Q: What chemical problem does this site pose?

A: The target, a HIT domain-containing protein from Oceanospirillales, mixes greasy side chains with polar groups and exposed backbone. A helical minibinder must cover the former while giving the latter hydrogen-bond partners. All structures and binding effects here are computed, not measured.

Q: The target sequence is: MSASFSLHPQLTKDTHNLFIHKNIHITLHKNATIPWIILVPITARTEIYHLSAETTRILTQLYTDIGLYFSQRFNTEKMNIAAIGNIVQQLHIHVIGRKPDDACWPGVVWGSNYPIKAYTSGQLQSIKNDLKGLITQINTP

The starting binder is: NNEEKVEYYREMAEQIKEAVEELLEEGASEETKEDFVEYIKSFMKQVEEFLAENDDEEYSGELMEILKILREILALLQ

In silico complex, binder last:
């Protein structure tokens, strides 16, 4: 077991903490140029194939909901999903909204050189509120 | 800086509190509860180390309140 499974310092540096849903941190990558959420399960497990069925179901529901949100809020047309972990070994799932005119299309966000843009505090609060409403299903169909 | 770190700890403690309250209302597996217990203990250790390393009394009251909240949350899980 790793000595710690609090949020890894690199993830803390790279993201805004939005909230925790069930047992998963929902964080937003600080570069606003491409919509990019990072999901971090509260677990000492480093690999998705070691997760419980319950946590796996929650993750799947989350990135599906986030993908739809990105399409509605940011007019994205593709979703990129990845668990890499070669450097930051804490399990974290990237959920990235993509469109043909974005800054690094058709490449992936890794290894690409594109502009840095910050979210405003108003944008951060709006995204947090939108996701909380959607994910907690306060208004279920 | 120290102000940003204290804000991070406050925000994280609030997120943990909300998550645990919802988890207890809805029910959670023992594995999920155990993960939260270990997570909170590790986070408290970070806050305690920060408190011990900083002799600036300006933040100590707030950090102690954060630790109190985290202890109360731990008690609910155990």
């Amino acid at each position: 077991m790793s000595a710690s499974f609090s949020l890894h310092p690199q993830l803390t540096k790279d993201t805004h903490n939005l909230f925790i849903h069930k047992n998963i941190h929902i964080t937003l990558h600080k570069n606003a140029t491409i919509p990019w959420i990072i999901l971090v399960p509260i677990t000492a497990r480093t690999e998705i194939y070691h997760l419980s069925a319950e946590t796996t179901r929650i993750l799947t529901q989350l990135y599906t909901d986030i993908g739809l949100y990105f399409s509605q809020r940011f007019n994205t047309e593709k979703m990129n999903i990845a668990a890499i972990g070669n450097i930051v070994q804490q399990l974290h799932i990237h959920v990235i909204g993509r469109k043909p005119d974005d800054a690094c299309w058709p490449g992936v966000v890794w290894g690409s050189n594109y502009p840095i843009k910050a979210y405003t505090s108003g944008q951060l609060q709006s995204i947090k509120n939108d996701l909380k409403g959607l994910i907690t299903q306060i208004n279920t169909p | 800086n120290n102000e940003e770190k204290v804000e991070y700890y406050r925000e994280m403690a609030e997120q943990i509190k909300e998550a645990v309250e919802e988890l207890l209302e809805e029910g959670a597996s023992e594995e999920t509860k155990e993960d939260f217990v270990e997570y909170i203990k590790s986070f408290m250790k970070q806050v305690e180390e920060f408190l011990a390393e900083n002799d600036d009394e300006e933040y100590s009251g707030e950090l102690m309140e954060i630790l109190k909240i985290l202890r109360e949350i731990l008690a609910l899980l155990q």

Each design alters the best design so far. In the binder's second helix, E38 touches target M1 and F5, S42 hydrogen-bonds to target S4, and Y39 lies against target F5, S6 and I42 while hydrogen-bonding to H25. Is the design with E38Y, Y39W and S42I predicted to bind less well?

A: Yes, it is predicted to bind much less well. W39 reaches target L7, V40 and Q90, but the bonds to H25 and S4 vanish, as does binder Q46's bond to target S6. Extra bulk apparently cannot replace them.

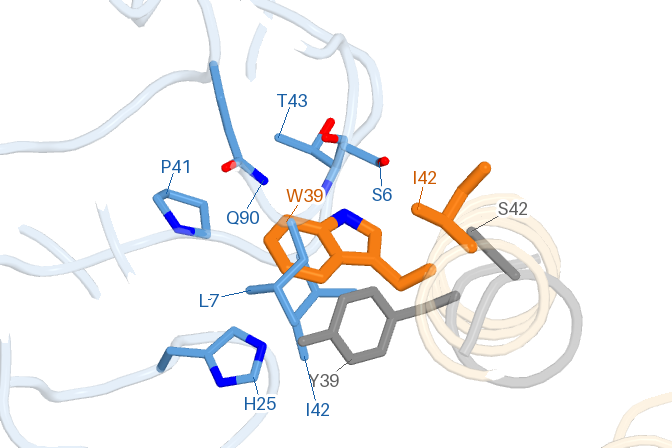
Y39W and S42I near target L7, H25 and I42, with old side chains gray, new ones orange and target residues blue. Throughout, dashed lines are the polar contacts of just the one model drawn; the discussion ignores those that don't recur across predictions.

Q: In the first helix, M12 touches target H25 and A19 touches target I20. Do M12L and A19W do anything to predicted binding?

A: Yes, they weaken it greatly in the prediction, leaving no reliable placement. Tryptophan may not fit where alanine sat.

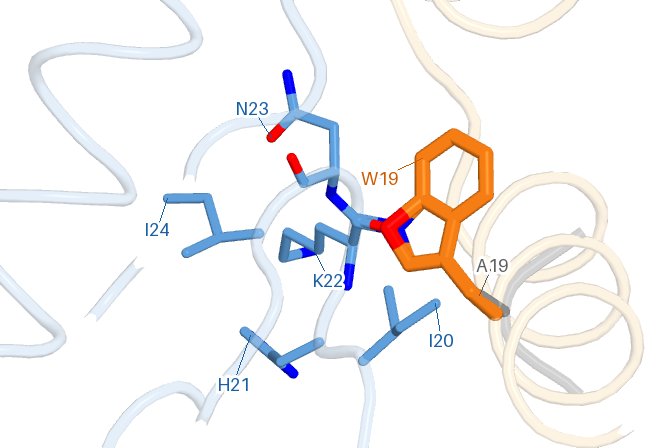
A19W beside target I20, H21 and K22.

Q: First-helix I16 grazes target I20, and S42 bonds to target S4. Would you expect I16P with S42E to loosen the hold?

A: Yes, it is expected to loosen. E42 bonds to target F5 and S6, but binder Q15 and Y39 lose their hydrogen bonds. Proline may distort the helix.

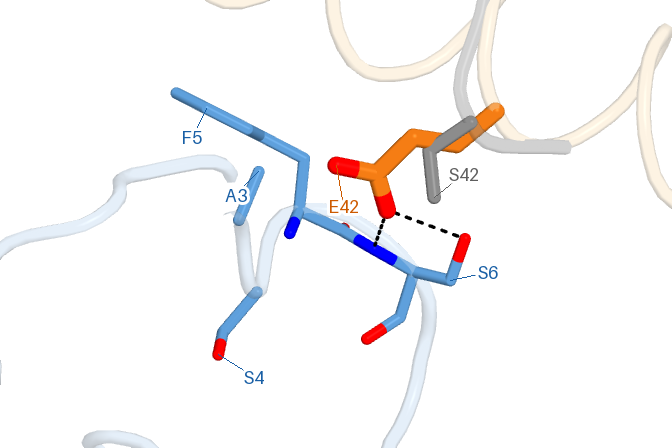
S42E beside target A3, S4, F5 and S6.

Q: E11 skims target N17, D35 touches target I42, and F36 touches target N23 and I42. Following E11R, D35E and F36M, how does binding compare?

A: It is predicted to be worse. R11 finds no stable partner, M36 keeps phenylalanine's neighbours, and E35 trades target I42 for F5 and a bond to T43. Binder Y8 and M12 lose contacts, suggesting a shifted fit.

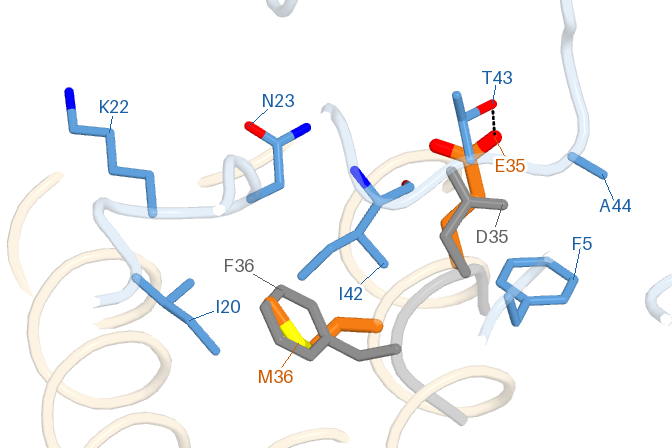
D35E and F36M near target N23, I42 and T43.

Q: D35 and Y39 both meet target I42. Is the design with D35L and Y39I expected to bind less well?

A: Yes, it is expected to bind far less well, with no dependable pose. Isoleucine has neither tyrosine's reach nor its hydroxyl, a possible cause.

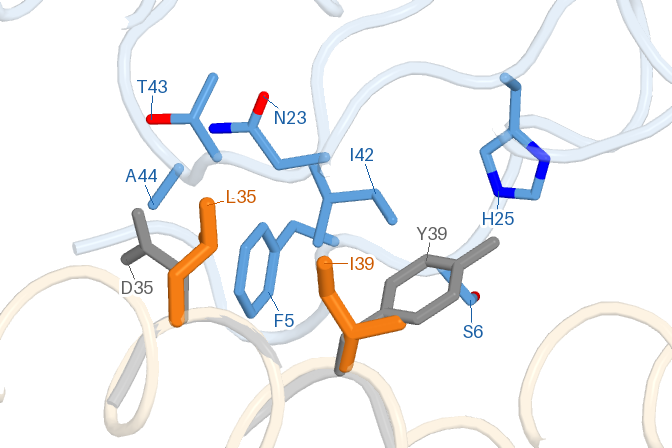
Y39I and D35L laid onto the earlier design's pose, near target F5, H25 and I42.

Q: Q15 bonds to the target's L18 backbone and touches F19 and I20, while E38 meets target M1 and F5. Do Q15S and E38N affect binding?

A: Yes, predicted binding falls sharply. S15 bonds to the target's I20 backbone instead, and N38 keeps only F5. The shorter pair may cover too little surface.

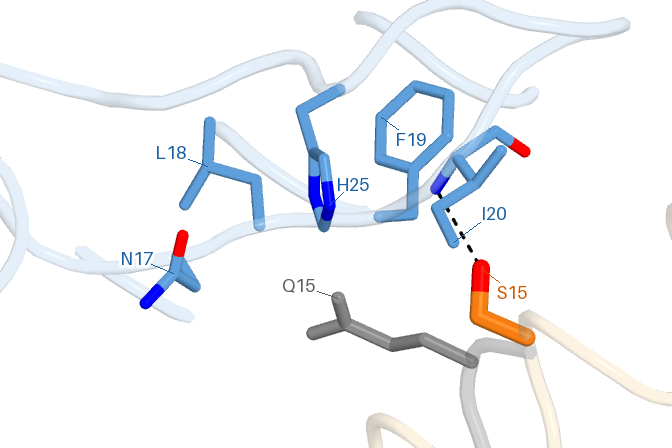
Q15S beside target L18, F19 and I20.

Q: D35, E38 and Y39 line the target's F5 and I42 patch. Would you expect D35E, E38I and Y39W to loosen the hold?

A: Yes, greatly, in the prediction. E35 bonds to target T43 and I38 touches F5. W39 meets target H25 without bonding to it, again suggesting that bond matters.

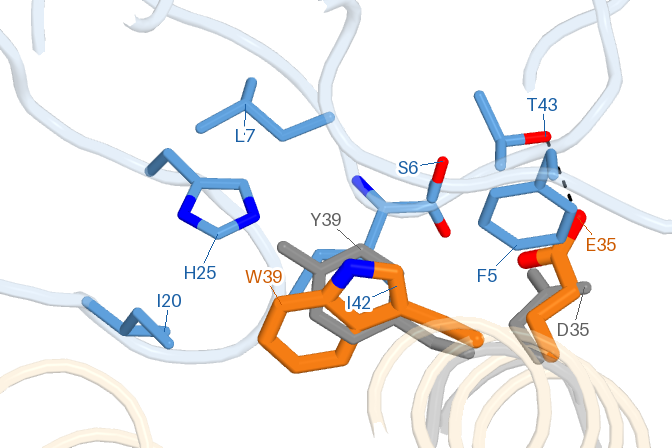
Y39W and D35E near target F5, H25 and T43.

Q: Q15 bonds to the target's L18 backbone, and second-helix Q46 to target S6. Following Q15R and Q46H, how does the binder compare?

A: It is predicted to bind far worse, with no trustworthy placement. Both replacements may fail to reproduce glutamine's bonding geometry.

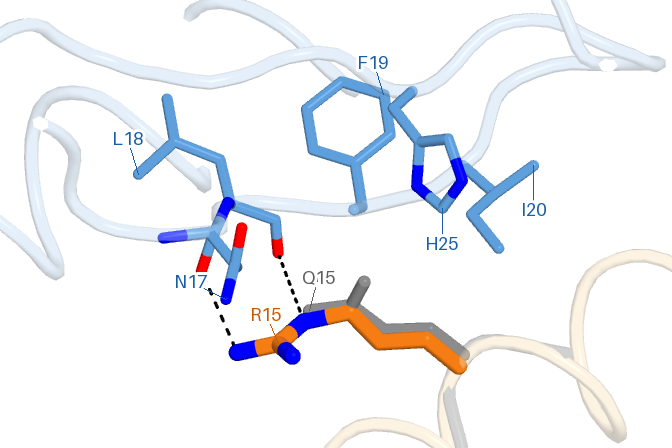
Q15R beside target N17, L18 and I20.

Q: Q15 bonds to target L18, E38 touches target M1 and F5, and S42 bonds to target S4. Is the design with Q15S, E38Q and S42G predicted to bind less well?

A: No, it is predicted to bind better, and all three carry forward. S15 bonds to target N17 and touches I20. Q38 lies along target S2 through F5, bonding to the S4 backbone and, through its own backbone, to F5. Glycine may let this segment approach more closely. Q15S also appeared in a design predicted to be much weaker, so its partners seem to matter.

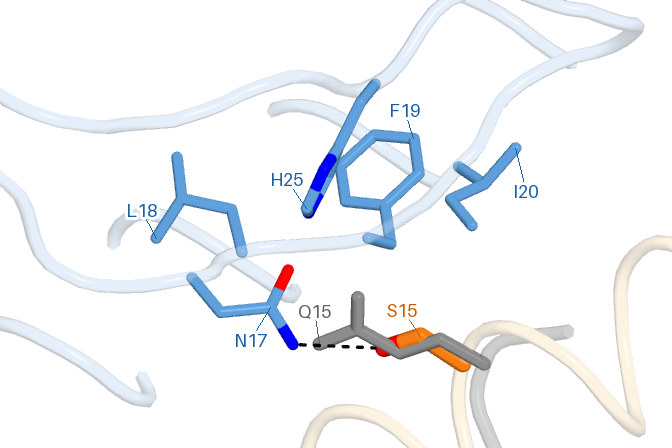
Q15S beside target N17, F19 and I20.

Q: M12 now touches target N17 and H25, Q38 follows the target's N-terminal segment, and Y39 bonds to target H25. Do M12Q, Q38W and Y39V affect binding?

A: Yes, predicted binding drops steeply, and the pose becomes uncertain. Losing both the amide at 38 and the ring at 39 could undermine the second helix's grip.

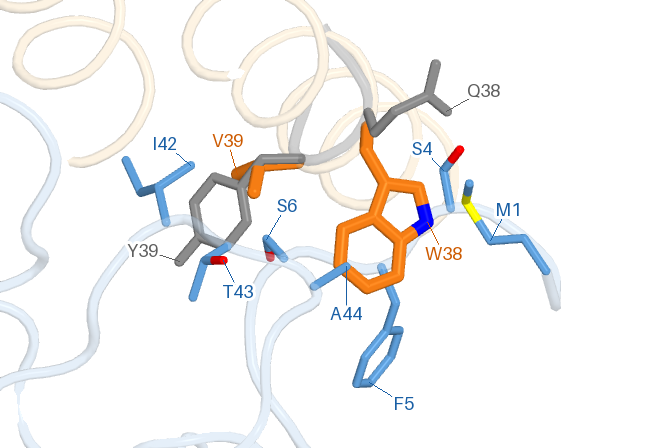
Q38W and Y39V near target S4, F5 and I42.

Q: Y39 bonds to target H25, while loop residue E57 has no lasting contact. Would you expect Y39F with E57P to loosen the hold?

A: Yes, a looser hold is expected. F39 still touches target F5, S6 and I42 but cannot bond to H25. That implicates the hydroxyl, though proline may contribute.

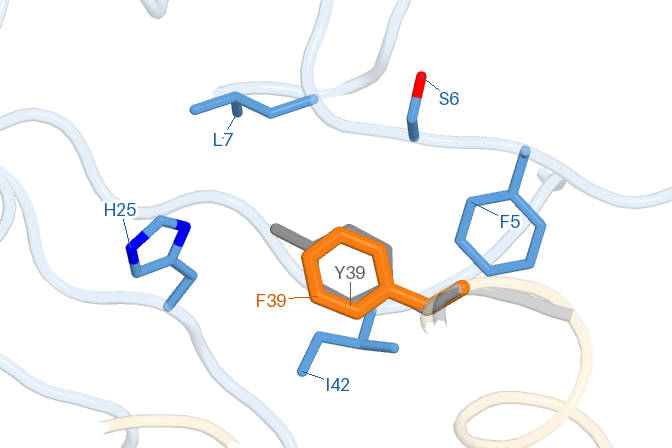
Y39F near target F5, H25 and I42.

Q: First-helix Y8 bonds to target T12, while M12 and Y39 both meet target H25. Following Y8D, M12I and Y39E, how does binding compare?

A: It is predicted to be far worse, without a credible pose. Replacing aromatic rings with acids probably strips packing and puts charge against greasy surface.

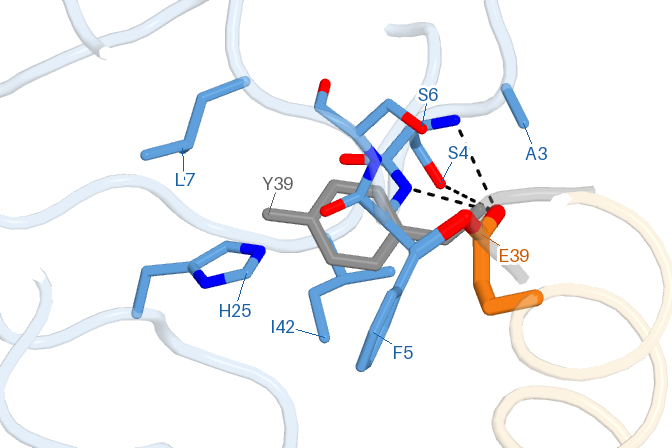
Y39E near target F5, L7 and H25.

Q: In the second helix, K41 brushes target S4, and F43 brushes target F5 and S6. Is the design with K41R and F43T expected to bind less well?

A: No, it is expected to bind better, and both carry forward. R41 reaches target S2, while T43 remains marginal. Binder Y8 switches its bond from target T12 to T15 and gains L7 and H16. Removing phenylalanine's bulk may let the helices settle differently, but neither substitution is isolated.

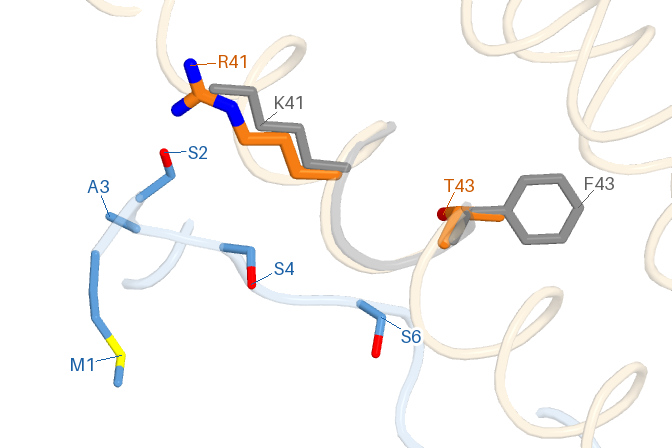
K41R and F43T near target S2, S4 and S6.

Q: E7 has no regular partner, Y39 bonds to target H25, and Q46 bonds to target S6 and the L7 backbone. Do E7A, Y39F and Q46D affect binding?

A: Yes, they weaken it in the prediction. D46 keeps only the S6 bond, F39 touches H25 without bonding, and binder Y8 loses its bond to target T15. These polar losses probably add up.

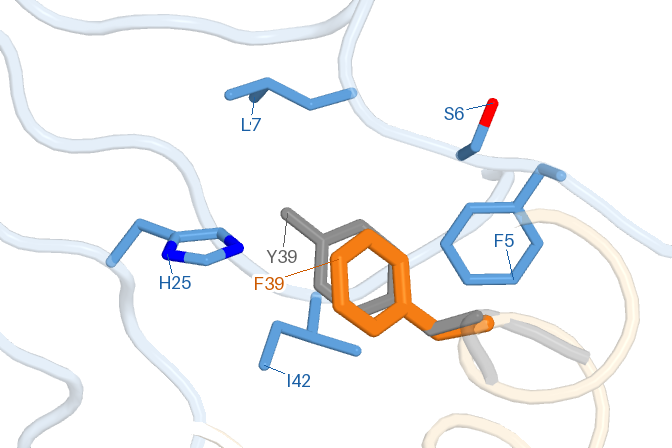
Y39F near target S6, L7 and H25.

Q: Y39 and Q46 both touch target S6 and L7, whereas loop residue N54 has no persistent contact. Would you expect Y39F, Q46E and N54E to loosen the hold?

A: Yes, it is expected to loosen greatly. The H25 and L7 bonds go, and binder Y8 loses target L7, T15 and H16. Unlike glutamine, glutamate's side chain cannot ordinarily donate a hydrogen bond, which may matter here.

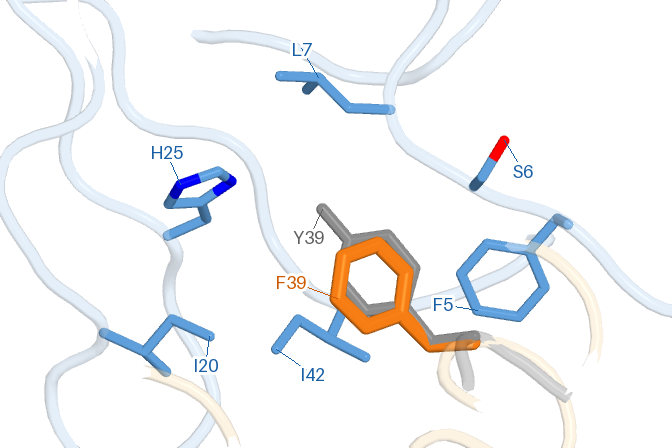
Y39F near target F5, I20 and H25.

Q: Neither second-helix E49 nor third-helix K68 holds a target contact. Following E49K and K68A, how does binding compare?

A: It is predicted to be comparable, and neither is kept. Both positions stay out of the interface, which likely explains the tolerance.

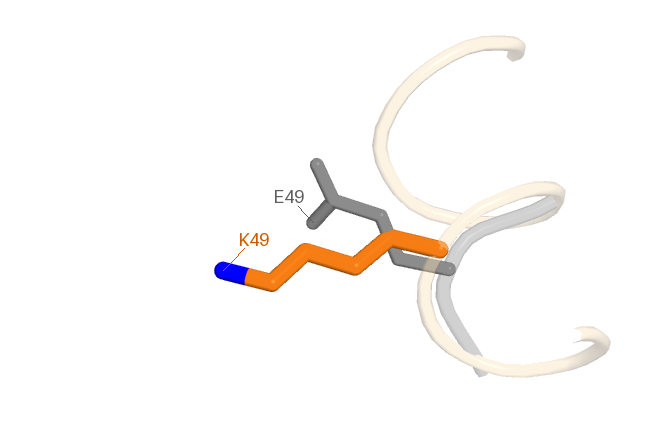
E49K, with no target residue near enough to draw.

Q: E4 grazes target K30, and F36 rests against target N23 and I42. Is the design with E4D and F36A predicted to bind less well?

A: Yes, its predicted binding is weaker. D4 loses touch, A36 only skims N23, and binder Y8 returns its bond to target T12. The missing ring probably leaves target I42 less covered.

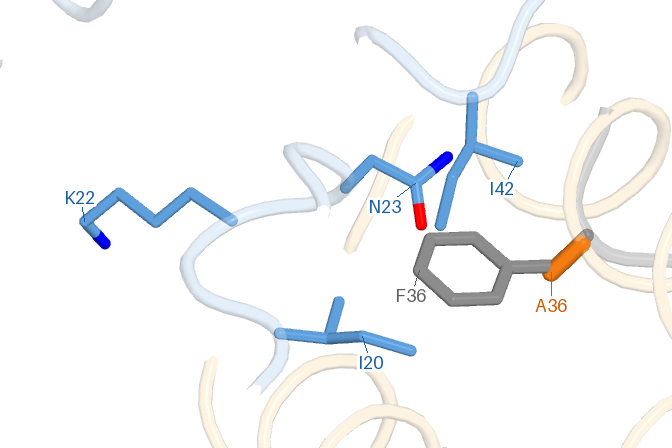
F36A near target N23 and I42.

Q: I16 touches target I20, E26 forms a salt bridge with target K22, and D35 touches target I42. Do I16V, E26A and D35Y affect binding?

A: Yes, predicted binding weakens greatly. V16 keeps I20 and Y35 adds target F5 and T43, but the salt bridge and binder Y8's bond to target T15 disappear. Added aromatic contact seemingly cannot compensate.

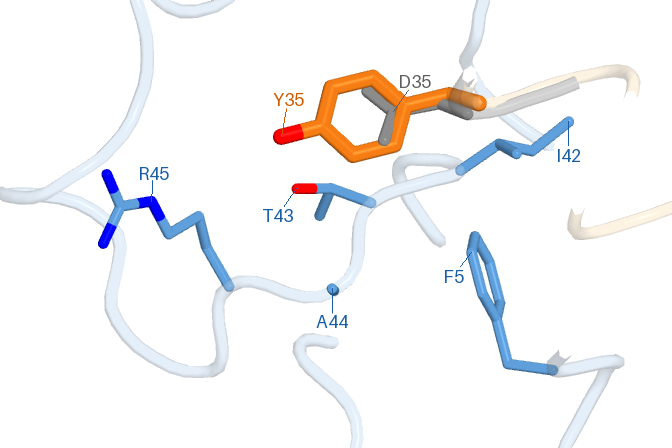
D35Y near target F5, I42 and T43.

Q: Which design is best overall?

A: The one carrying Q15S, E38Q, K41R, S42G and F43T. It is predicted to bind far better than the start, with a confidently modelled interface: NNEEKVEYYREMAESIKEAVEELLEEGASEETKEDFVQYIRGTMKQVEEFLAENDDEEYSGELMEILKILREILALLQ

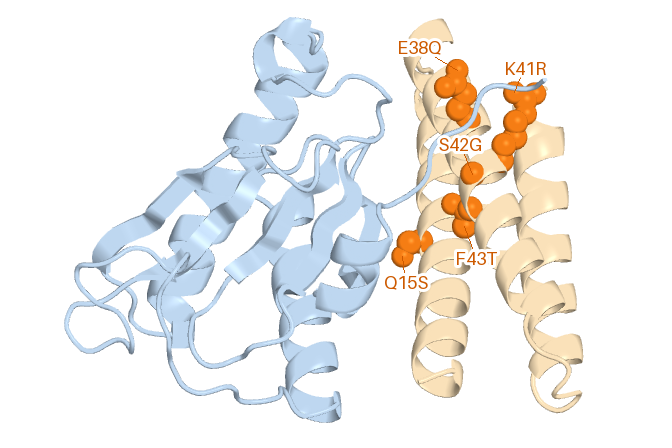
The final complex, with the target pale blue, the binder pale orange and substituted side chains as orange spheres.

Q: What does this target want from a binder?

A: The predictions favor tyrosine at 39, its ring against target F5, L7 and I42 and its hydroxyl bonded to H25. Along the target's N-terminal segment, they favor glutamines at 38 and 46 and glycine at 42, with arginine at 41 and threonine at 43. Binder D35 and F36 cover target I42.

On the first helix, the favored arrangement has Y8 bonding to target T15, M12 against target L7 and H25, and S15 bonding to target N17. Binder I16 and A19 meet target I20, while E18 and E26 pair with target K132 and K22.

The predictions disfavor designs that replace Y39, put tryptophan at 19 or 38, introduce proline at 16 or an acid at 46, or trade hydrogen bonds and salt bridges for bulk. Because substitutions always come in groups, each single-position preference remains an inference.